The target is a xylose isomerase-like TIM barrel protein from Actinomycetes, or possibly one domain of it.

Target sequence: MDRLVVALEGNPTTSILSAMRASAERLAGRRGWVIDPPRFLDQSDASGARWVGFGLQLYTALPPWGDEIDPGVDRAHLEEVKELAGEVCRLSEEHGVSFQVEFAGELVGMVERGRMDSGLEDTLIGEWERTLNHAKRRH

Starting nanobody sequence: QVQLQESGGGLVQAGGSLRLSCAASGNTLSINVMGWYRQAPGKEREFVAGIRYALKKYADSVKGRFTISRDNAKNTVYLQMNSLKPEDTAVYYCAAFDVDDGPDYWGQGTQVTVSS

Structure prediction before any mutation:
């Protein structure tokens, strides 16, 4: 299992912190989550710098750390990522903030001005969706 | 069926760089995971790096030195290997994994040798 992290850029205000806490609560009640709902995180790194964000737990199908994931579970994770990304886009638009999205310490993409970049929209979500749709065997 | 063609191996001095390529052909649309593994003489095969959509993972021994990437237009996965060490010497295999209960696919392997 690995965590998708959505980290707030810049210095947090009371307004965005309150909104993010409310978003985590809303997301938790909006659907059933495979592992856990997105968790609001407010932490300091090893250097003492504060970072604020969401964490979403995902099953990983990257050998040797994961067996083949049931397609239904994998699709549920895709929908969880889309749900979180949508809420993050809303927060970004409403509060004028940006987010960095990371997985296993690697940058995946950004949300700025209420929009996902191509890394999130096309390369992560789009390719994930296309692969699952092809795997369903339509013939 | 999926076929994997590896290239880019060779002999390099410690501290040098190499770039491995793995071109996939055939029925690749249901492949969700591609990765690199390596096997040194007398050792078991070990994971090096993997990519699933935009999600990447690395073995601890190569983090910060190796970078995996994918060119979807060419159905090709790359492994950029920097700051190479003698302990990176191995046969490197490309692998691809189907989202369904399809077979795992493996390349023939390419030798990487890092001299002191």
């Amino acid at each position: 299992m690995d965590r998708l992290v959505v980290a707030l850029e810049g210095n947090p205000t009371t307004s965005i912190l309150s909104a993010m806490r409310a978003s985590a609560e809303r997301l938790a009640g909006r659907r059933g989550w495979v592992i856990d709902p997105p968790r609001f995180l407010d932490q300091s790194d090893a250097s003492g710098a504060r970072w604020v964000g969401f964490g979403l737990q995902l099953y990983t199908a990257l050998p040797p750390w994961g067996d083949e994931i049931d397609p239904g579970v994998d699709r549920a994770h895709l929908e969880e990522v889309k749900e979180l990304a949508g809420e993050v886009c809303r927060l970004s638009e409403e509060h004028g903030v940006s987010f960095q999205v990371e997985f296993a310490g690697e940058l995946v993409g950004m949300v700025e001005r209420g929009r996902m970049d191509s890394g999130l929209e096309d390369t992560l979500i789009g390719e994930w969706e296309r692969t699952l749709n092809h795997a369903k065997r339509r013939h | 069926q999926v076929q994997l063609q590896e290239s880019g191996g060779g002999l390099v001095q410690a501290g040098g760089s190499l770039r491995l390529s793995c071109a996939a052909s055939g029925n690749t649309l249901s492949i969700n995971v591609m990765g690199w593994y390596r096997q040194a003489p007398g050792k078991e095969r070990e994971f090096v790096a993997g990519i699933r959509y935009a999600l990447k993972k690395y073995a601890d021994s190569v983090k910060g030195r190796f970078t995996i990437s994918r060119d979807n237009a060419k159905n090709t996965v790359y492994l950029q290997m920097n700051s190479l060490k003698p302990e990176d010497t191995a046969v490197y295999y490309c692998a691809a994994f189907d989202v369904d209960d399809g077979p795992d696919y493996w390349g023939q392997g390419t030798q990487v040798t890092v001299s002191s």

Every structure and outcome here is a computed view of the interface, and none is a laboratory measurement.

## Candidate 1: N32D, G50F

We begin with N32D in CDR1 and G50F in CDR2, numbering sequentially along each chain. Binder N32 only grazes target D74 and T131, and G50 brushes target L62.

Computationally, this binder compares unfavorably with the starting design, which stays. It has no reliable pose, so we cannot tell whether the new charge or the new ring is responsible.

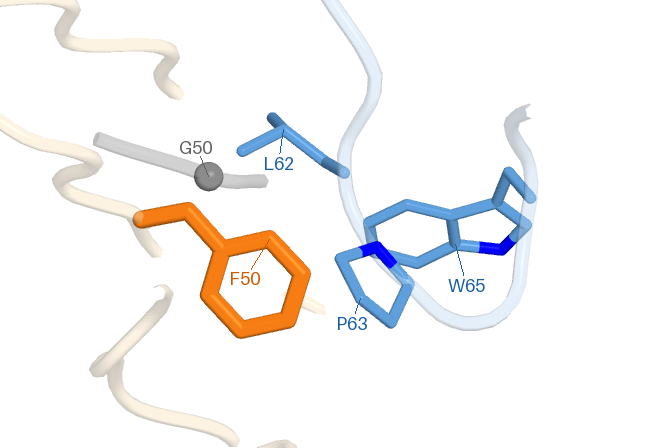
G50F beside target L62, P63 and W65, with the old side chain gray, the new one orange and target residues blue. In every panel, a dashed line is a polar contact in that particular model; the text counts only contacts that most of the models share.

## Candidate 2: Y53W, L55I

Y53W enlarges a ring that lies against target L124, E127, W128 and T131. L55I reshapes a side chain touching target F103 and L124.

According to the prediction, the pair makes the binder worse at holding the target. No dependable pose emerges. Both positions remain hydrophobic, suggesting that shape matters here too.

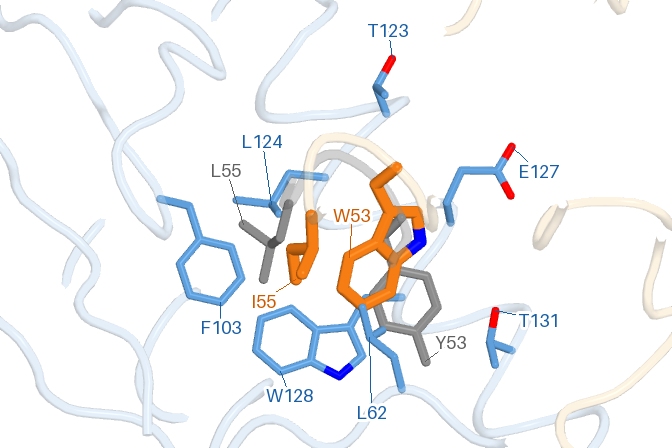
Y53W and L55I with target F103, L124, E127, W128 and T131.

## Candidate 3: V33T, F97Y, D104T

V33T and F97Y introduce hydroxyls where the binder meets target L62 and P63, respectively. D104T removes a CDR3 charge with no steady partner.

These substitutions bring a gain in predicted affinity, and all three are carried forward. T33 keeps target L62, Y97 reaches target E68 as well as P63, and T104 grazes P63. A polar ring tip and less negative charge may suit this acidic target loop, though the credit cannot be divided.

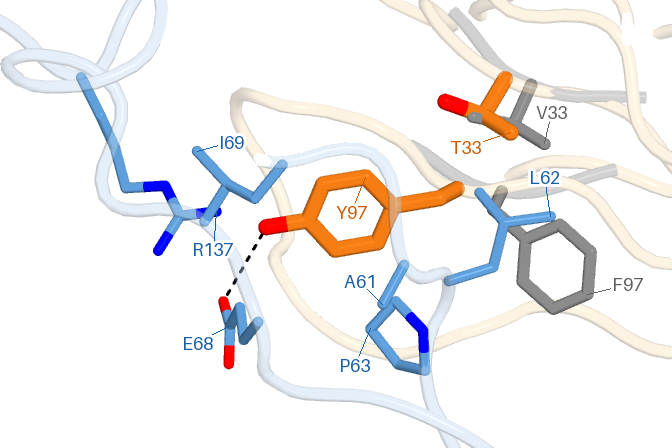
F97Y and V33T near target L62, P63 and E68.

## Candidate 4: L55W, Y58H, D100N

L55W adds bulk against target F103 and L124. Y58H shrinks the ring resting on target E106, and D100N neutralizes the residue beside target A135.

The predicted verdict is worsened binding relative to the best design so far. W55 extends to target L4, L58, V108 and W128, and N100 hydrogen-bonds to the backbone of target K136, but H58 scarcely reaches E106. That loss or strain from the tryptophan may outweigh the added contacts.

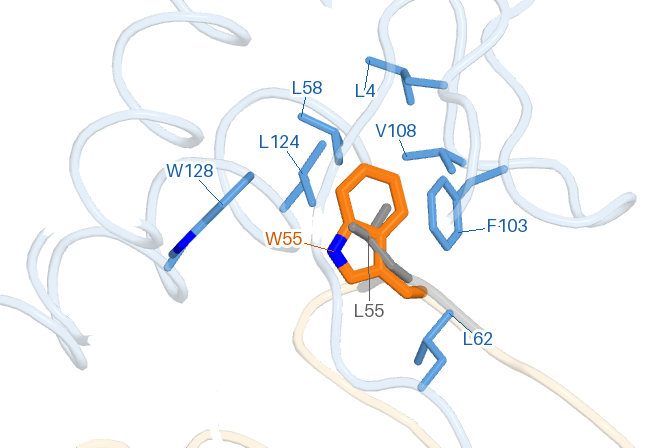
L55W among target L4, L58, F103, V108, L124 and W128.

## Candidate 5: S30I, Y97R, D100S

S30I and D100S replace residues touching target A135. Y97R swaps the ring on target P63 and E68 for a flexible, positive side chain.

This binder is a comparable hit in the prediction, so the best design so far stays. The pose shifts: I30 rests on target R138, S100 hydrogen-bonds to it, and R97 lies on target W65 without pairing with E68. The new contacts may simply offset the old.

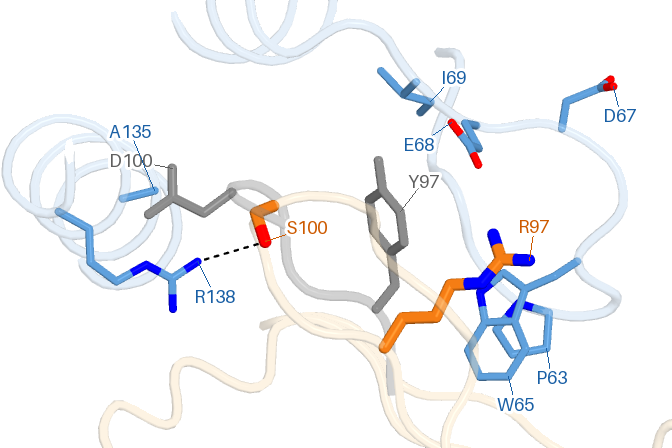
D100S and Y97R with target W65, E68, A135 and R138.

## Candidate 6: I31V, N32E, L55Y

I31V trims a residue grazing target T131, and N32E puts an acid near target D74 and T131. L55Y replaces the leucine on target F103 and L124.

The computed verdict is a large loss, with no trustworthy pose. Repulsion from target D74 or a hydroxyl forced into a hydrophobic patch could contribute, but there are no contacts to confirm either.

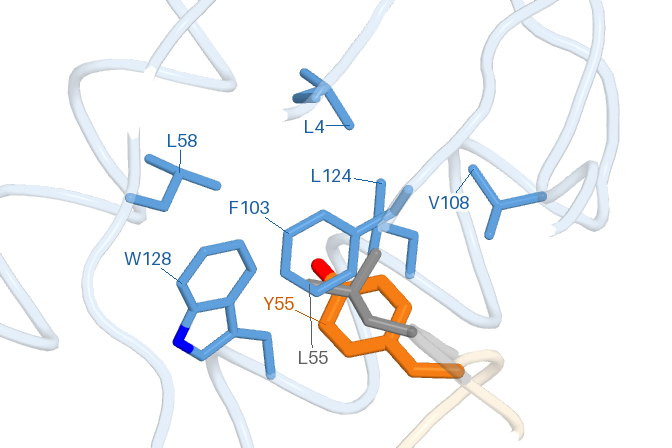
L55Y beside target F103, V108, L124 and W128.

## Candidate 7: N32D, G50F

N32D and G50F return, now in a binder carrying T33, Y97 and T104. N32 still brushes target D74 and T131, and G50 brushes target L62.

Computationally, this candidate binds far more favorably than the best design so far, and both substitutions are kept. F50 packs against target W65 and F103, while binder R52 gains target W128 and binder K57 gains target A104. D32 sits near the like-charged target D74, and binder Y53 loses a hydrogen bond to that residue.

The ring plausibly fills space that glycine leaves empty. Since the same pair fares worse in candidate 1, its value evidently depends on the surrounding sequence.

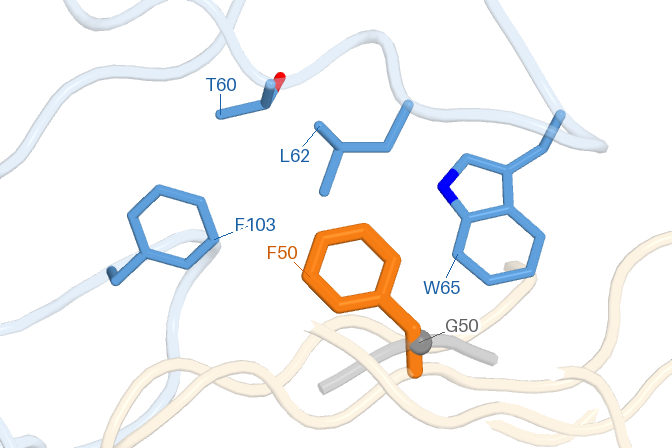
G50F with target T60, L62, W65 and F103.

## Candidate 8: I31Q, V99T

I31Q and V99T make two hydrophobic positions more polar. I31 lightly touches target T131, and V99 rests on target A135.

According to the prediction, the binder becomes far worse at holding the target, and its placement is uncertain. These side chains may support the binder's loops or their fit against the target helix, but the effects cannot be separated.

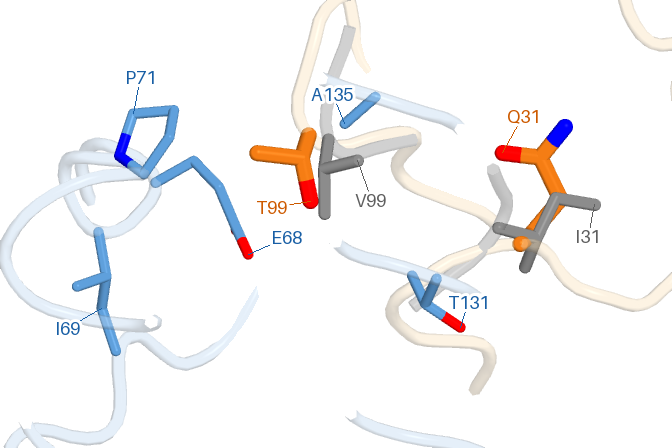
V99T and I31Q near target E68, I69, T131 and A135.

## Candidate 9: F50L

F50L alone replaces the ring lying against target W65 and F103 with a smaller, aliphatic side chain.

As a result, much predicted affinity is lost. L50 reaches only target L62. Binder Y37 loses target W65, although it gains a hydrogen bond to the backbone of target P63, and binder R52 loses target W128. This isolates the value of phenylalanine over leucine, probably because its broad ring helps seat the neighboring residues.

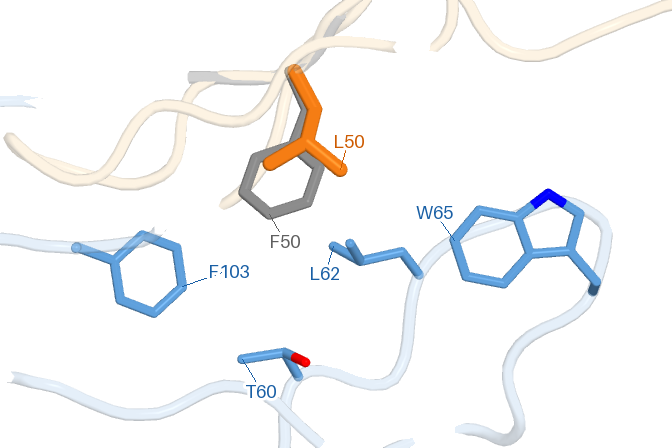
F50L beside target L62, W65 and F103.

## Candidate 10: F50V, Y53F, A54I

F50V removes the ring on target W65 and F103. Y53F deletes a hydroxyl along target L124, E127, W128 and T131, and A54I adds bulk against target T123 and L124.

The modelled verdict is sharply worsened binding. F53 keeps the tyrosine's partners and I54 adds target V108, but V50 retains only W65. Given candidate 9, losing the ring at position 50 is the leading suspect.

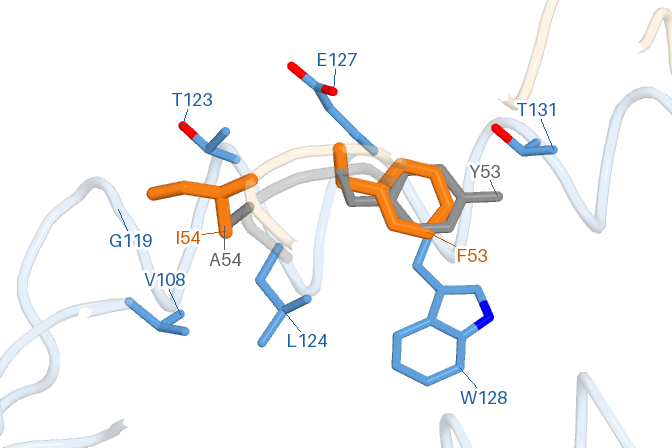
Y53F and A54I with target V108, T123, L124, E127 and W128.

## Candidate 11: Y58H, Y97F

Y58H changes the ring on target E106. Y97F removes the hydroxyl from a residue touching target L62, P63 and E68.

This binder is predicted to be a far weaker hit than the best design so far. H58 hydrogen-bonds to E106, while F97 keeps only P63. Either tyrosine may matter: both candidates with H58 fare worse, and Y97F reverses part of candidate 3.

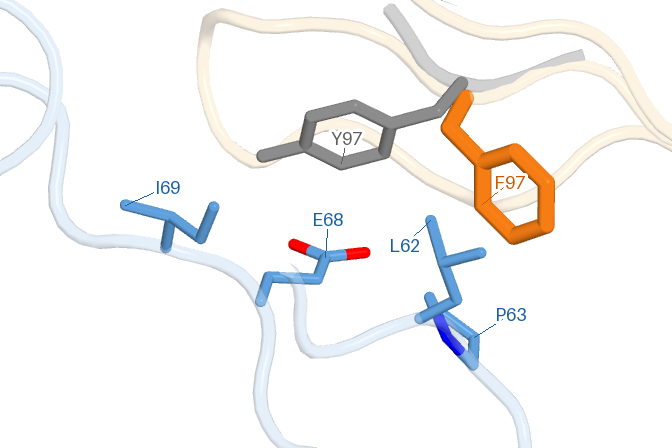
Y97F beside target L62, P63, E68 and I69.

## Candidate 12: G35F, L55I

G35F adds a ring where glycine grazes target W65. L55I alters the branching of a residue on target F103, V108 and L124.

The computed verdict is neutral, and neither substitution is kept. F35 meets target L62 and P63, but binder Y37, F50 and Y97 lose target W65, F103 and P63, respectively. The new ring seems to trade contacts with its neighbors. I55 loses only V108, and its apparent tolerance points tentatively to Y53W as the problem in candidate 2.

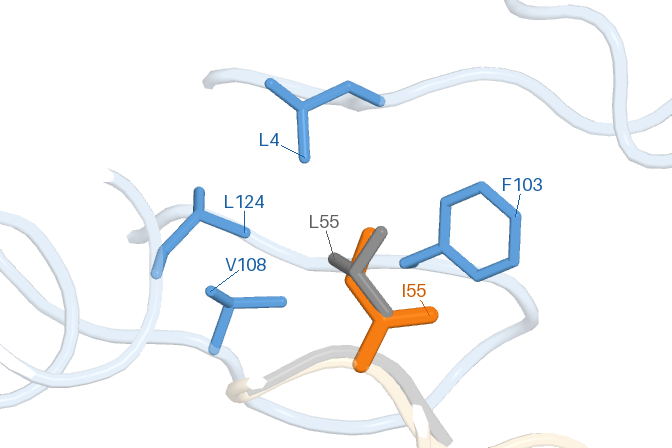
L55I with target L4, F103, V108 and L124.

## Candidate 13: L29S, D98S

L29S shortens the side chain resting on target H134. D98S changes a residue with no consistent target contact.

Computationally, this candidate binds less favorably than the best design so far. The pose shifts, S29 only skims target H134 and R138, and S98 still has no steady partner. The leucine may anchor this edge of the interface, although an indirect effect on CDR3 is also possible.

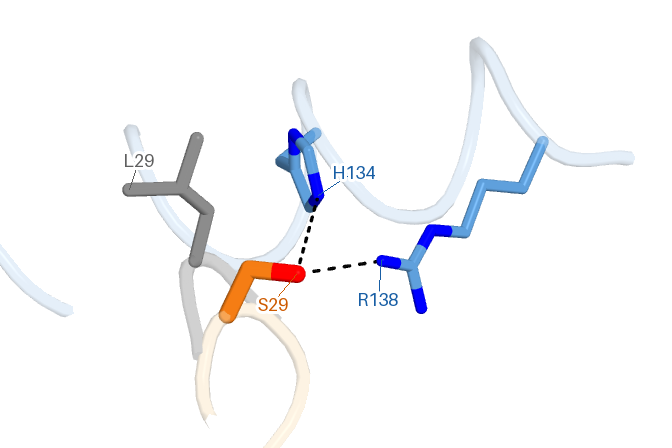
L29S near target H134 and R138.

## Candidate 14: S30T

S30T adds a methyl group to a CDR1 residue that just reaches target T131.

According to the prediction, it makes the binder better at holding the target, and it is carried forward. T30 packs against target H134 and A135. Elsewhere, binder Y37 gains packing and a backbone hydrogen bond at target P63, while binder Y97 trades P63 for target A61. A small branched side chain appears to fit the end of the target helix.

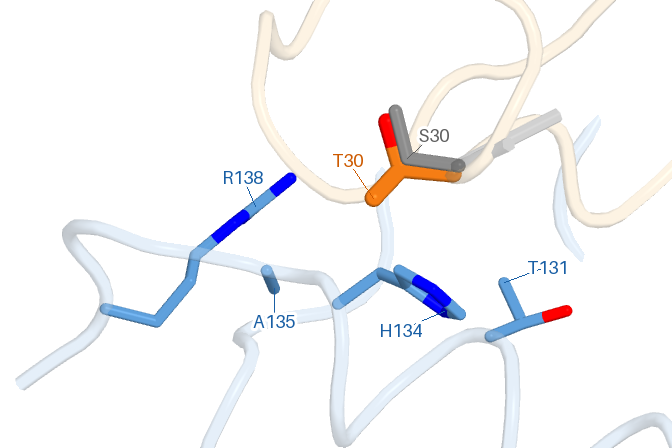
S30T with target T131, H134, A135 and R138.

## Candidate 15: L55E, K56N

L55E puts a charge against target F103, V108 and L124. K56N removes a positive charge that lightly touches target F103, A104 and E106.

The result is a large loss of predicted affinity, with no reliable pose. A likely cause is the cost of burying a carboxylate among hydrophobic residues, perhaps compounded by losing a lysine near target E106.

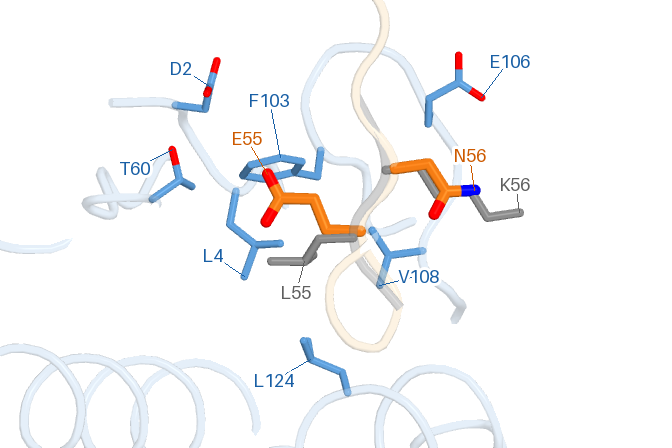
L55E and K56N laid onto the earlier design's pose, with target F103, E106, V108 and L124.

## Candidate 16: T30I, Y97K

T30I enlarges the residue on target H134 and A135. Y97K replaces a tyrosine that touches target A61 and E68 and hydrogen-bonds to the backbone of target I69.

The predicted verdict is greatly worsened binding. I30 trades A135 for target R138. K97 forms a salt bridge with E68 but gives up the tyrosine's other contacts, and binder D101 now lies near that same acid. The salt bridge apparently cannot repay the lost fit and added repulsion.

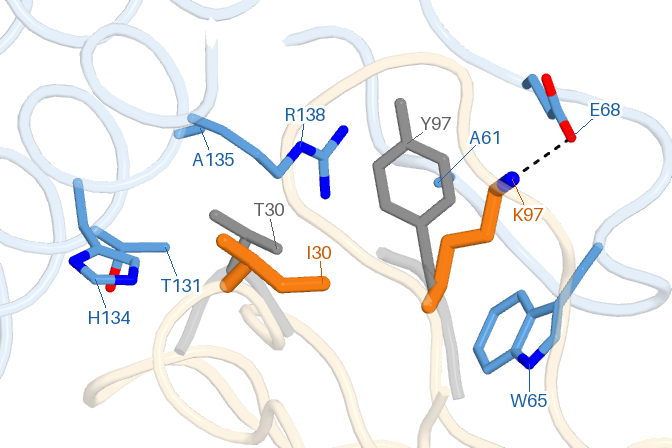
T30I and Y97K with target A61, E68, H134, A135 and R138.

## Candidate 17: G35R, K57D, D101S

G35R places a long side chain where glycine grazes target L62. K57D reverses a charge that pairs with target D2 and lies against target A104. D101S changes a residue with no steady partner.

This binder is modelled as a far weaker hit. D57 faces the like charge of target D2, R35 only brushes target P63, and S101 remains unengaged. Turning a salt bridge into repulsion is the simplest explanation, though binder Y37 also loses its hydrogen bond to P63.

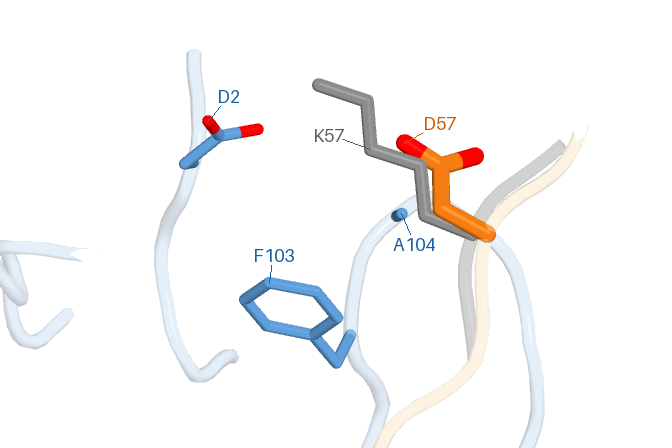
K57D beside target D2, F103 and A104.

## Candidate 18: T30Y

T30Y puts a large ring where threonine meets target H134 and A135.

The computed verdict is a large loss. Y30 keeps both partners and adds target R138, but binder L29, Y97 and V99 lose target H134, A61 and L132, respectively. As in candidate 16, binder D98 pairs with target R138 and binder D101 approaches target E68. Bulk at position 30 may disturb how CDR3 sits in this design.

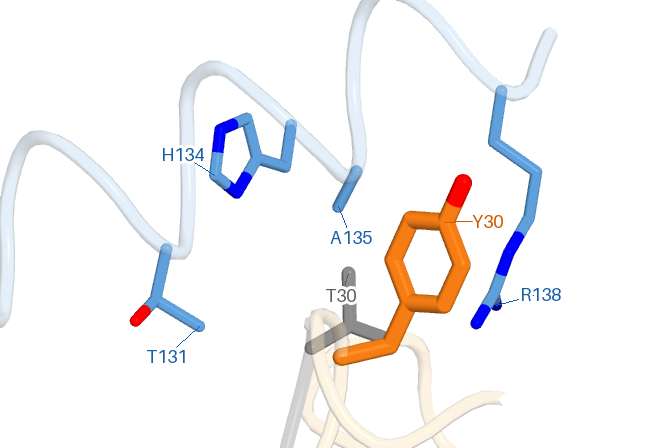
T30Y with target T131, H134, A135 and R138.

## What this target wants

The best design overall is candidate 14, carrying S30T, N32D, V33T, G50F, F97Y and D104T. It is predicted to bind far better than the starting nanobody, with a confidently modelled interface.

Final sequence: QVQLQESGGGLVQAGGSLRLSCAASGNTLTIDTMGWYRQAPGKEREFVAFIRYALKKYADSVKGRFTISRDNAKNTVYLQMNSLKPEDTAVYYCAAYDVDDGPTYWGQGTQVTVSS

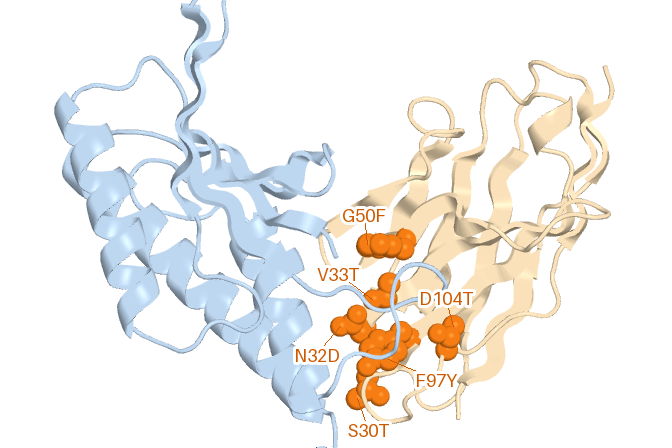
The final complex, with the target pale blue, the binder pale orange and side chains that differ from the start as orange spheres.

The predictions favor a hydrophobic center built on CDR2. The clearest preference is phenylalanine at binder position 50, which ends up against target T60, L62 and F103. An aliphatic residue at 55 suits target F103, V108 and L124, while binder Y53 lies along the helix bearing target W128. Around this center, binder K57 and R52 form salt bridges with target D2 and D74, although neither is tested alone. Binder D32 arrives together with F50 and has no demonstrated benefit of its own.

The target loop from A61 to I69 is held by the binder's framework aromatics Y37 and F47 and by Y97, which offers both packing and a hydrogen bond to the backbone. Near target H134 and A135, the predictions favor a compact threonine at binder position 30, probably alongside leucine at 29.

They disfavor smaller side chains at binder position 50 and a large ring at 30. Less certainly, because the substitutions come in groups, they disfavor aromatic or acidic residues at 55, an acid at 57, histidine at 58 and added polarity at 31 and 99. Avoid gaining contacts at one position at the expense of those its neighbors already make.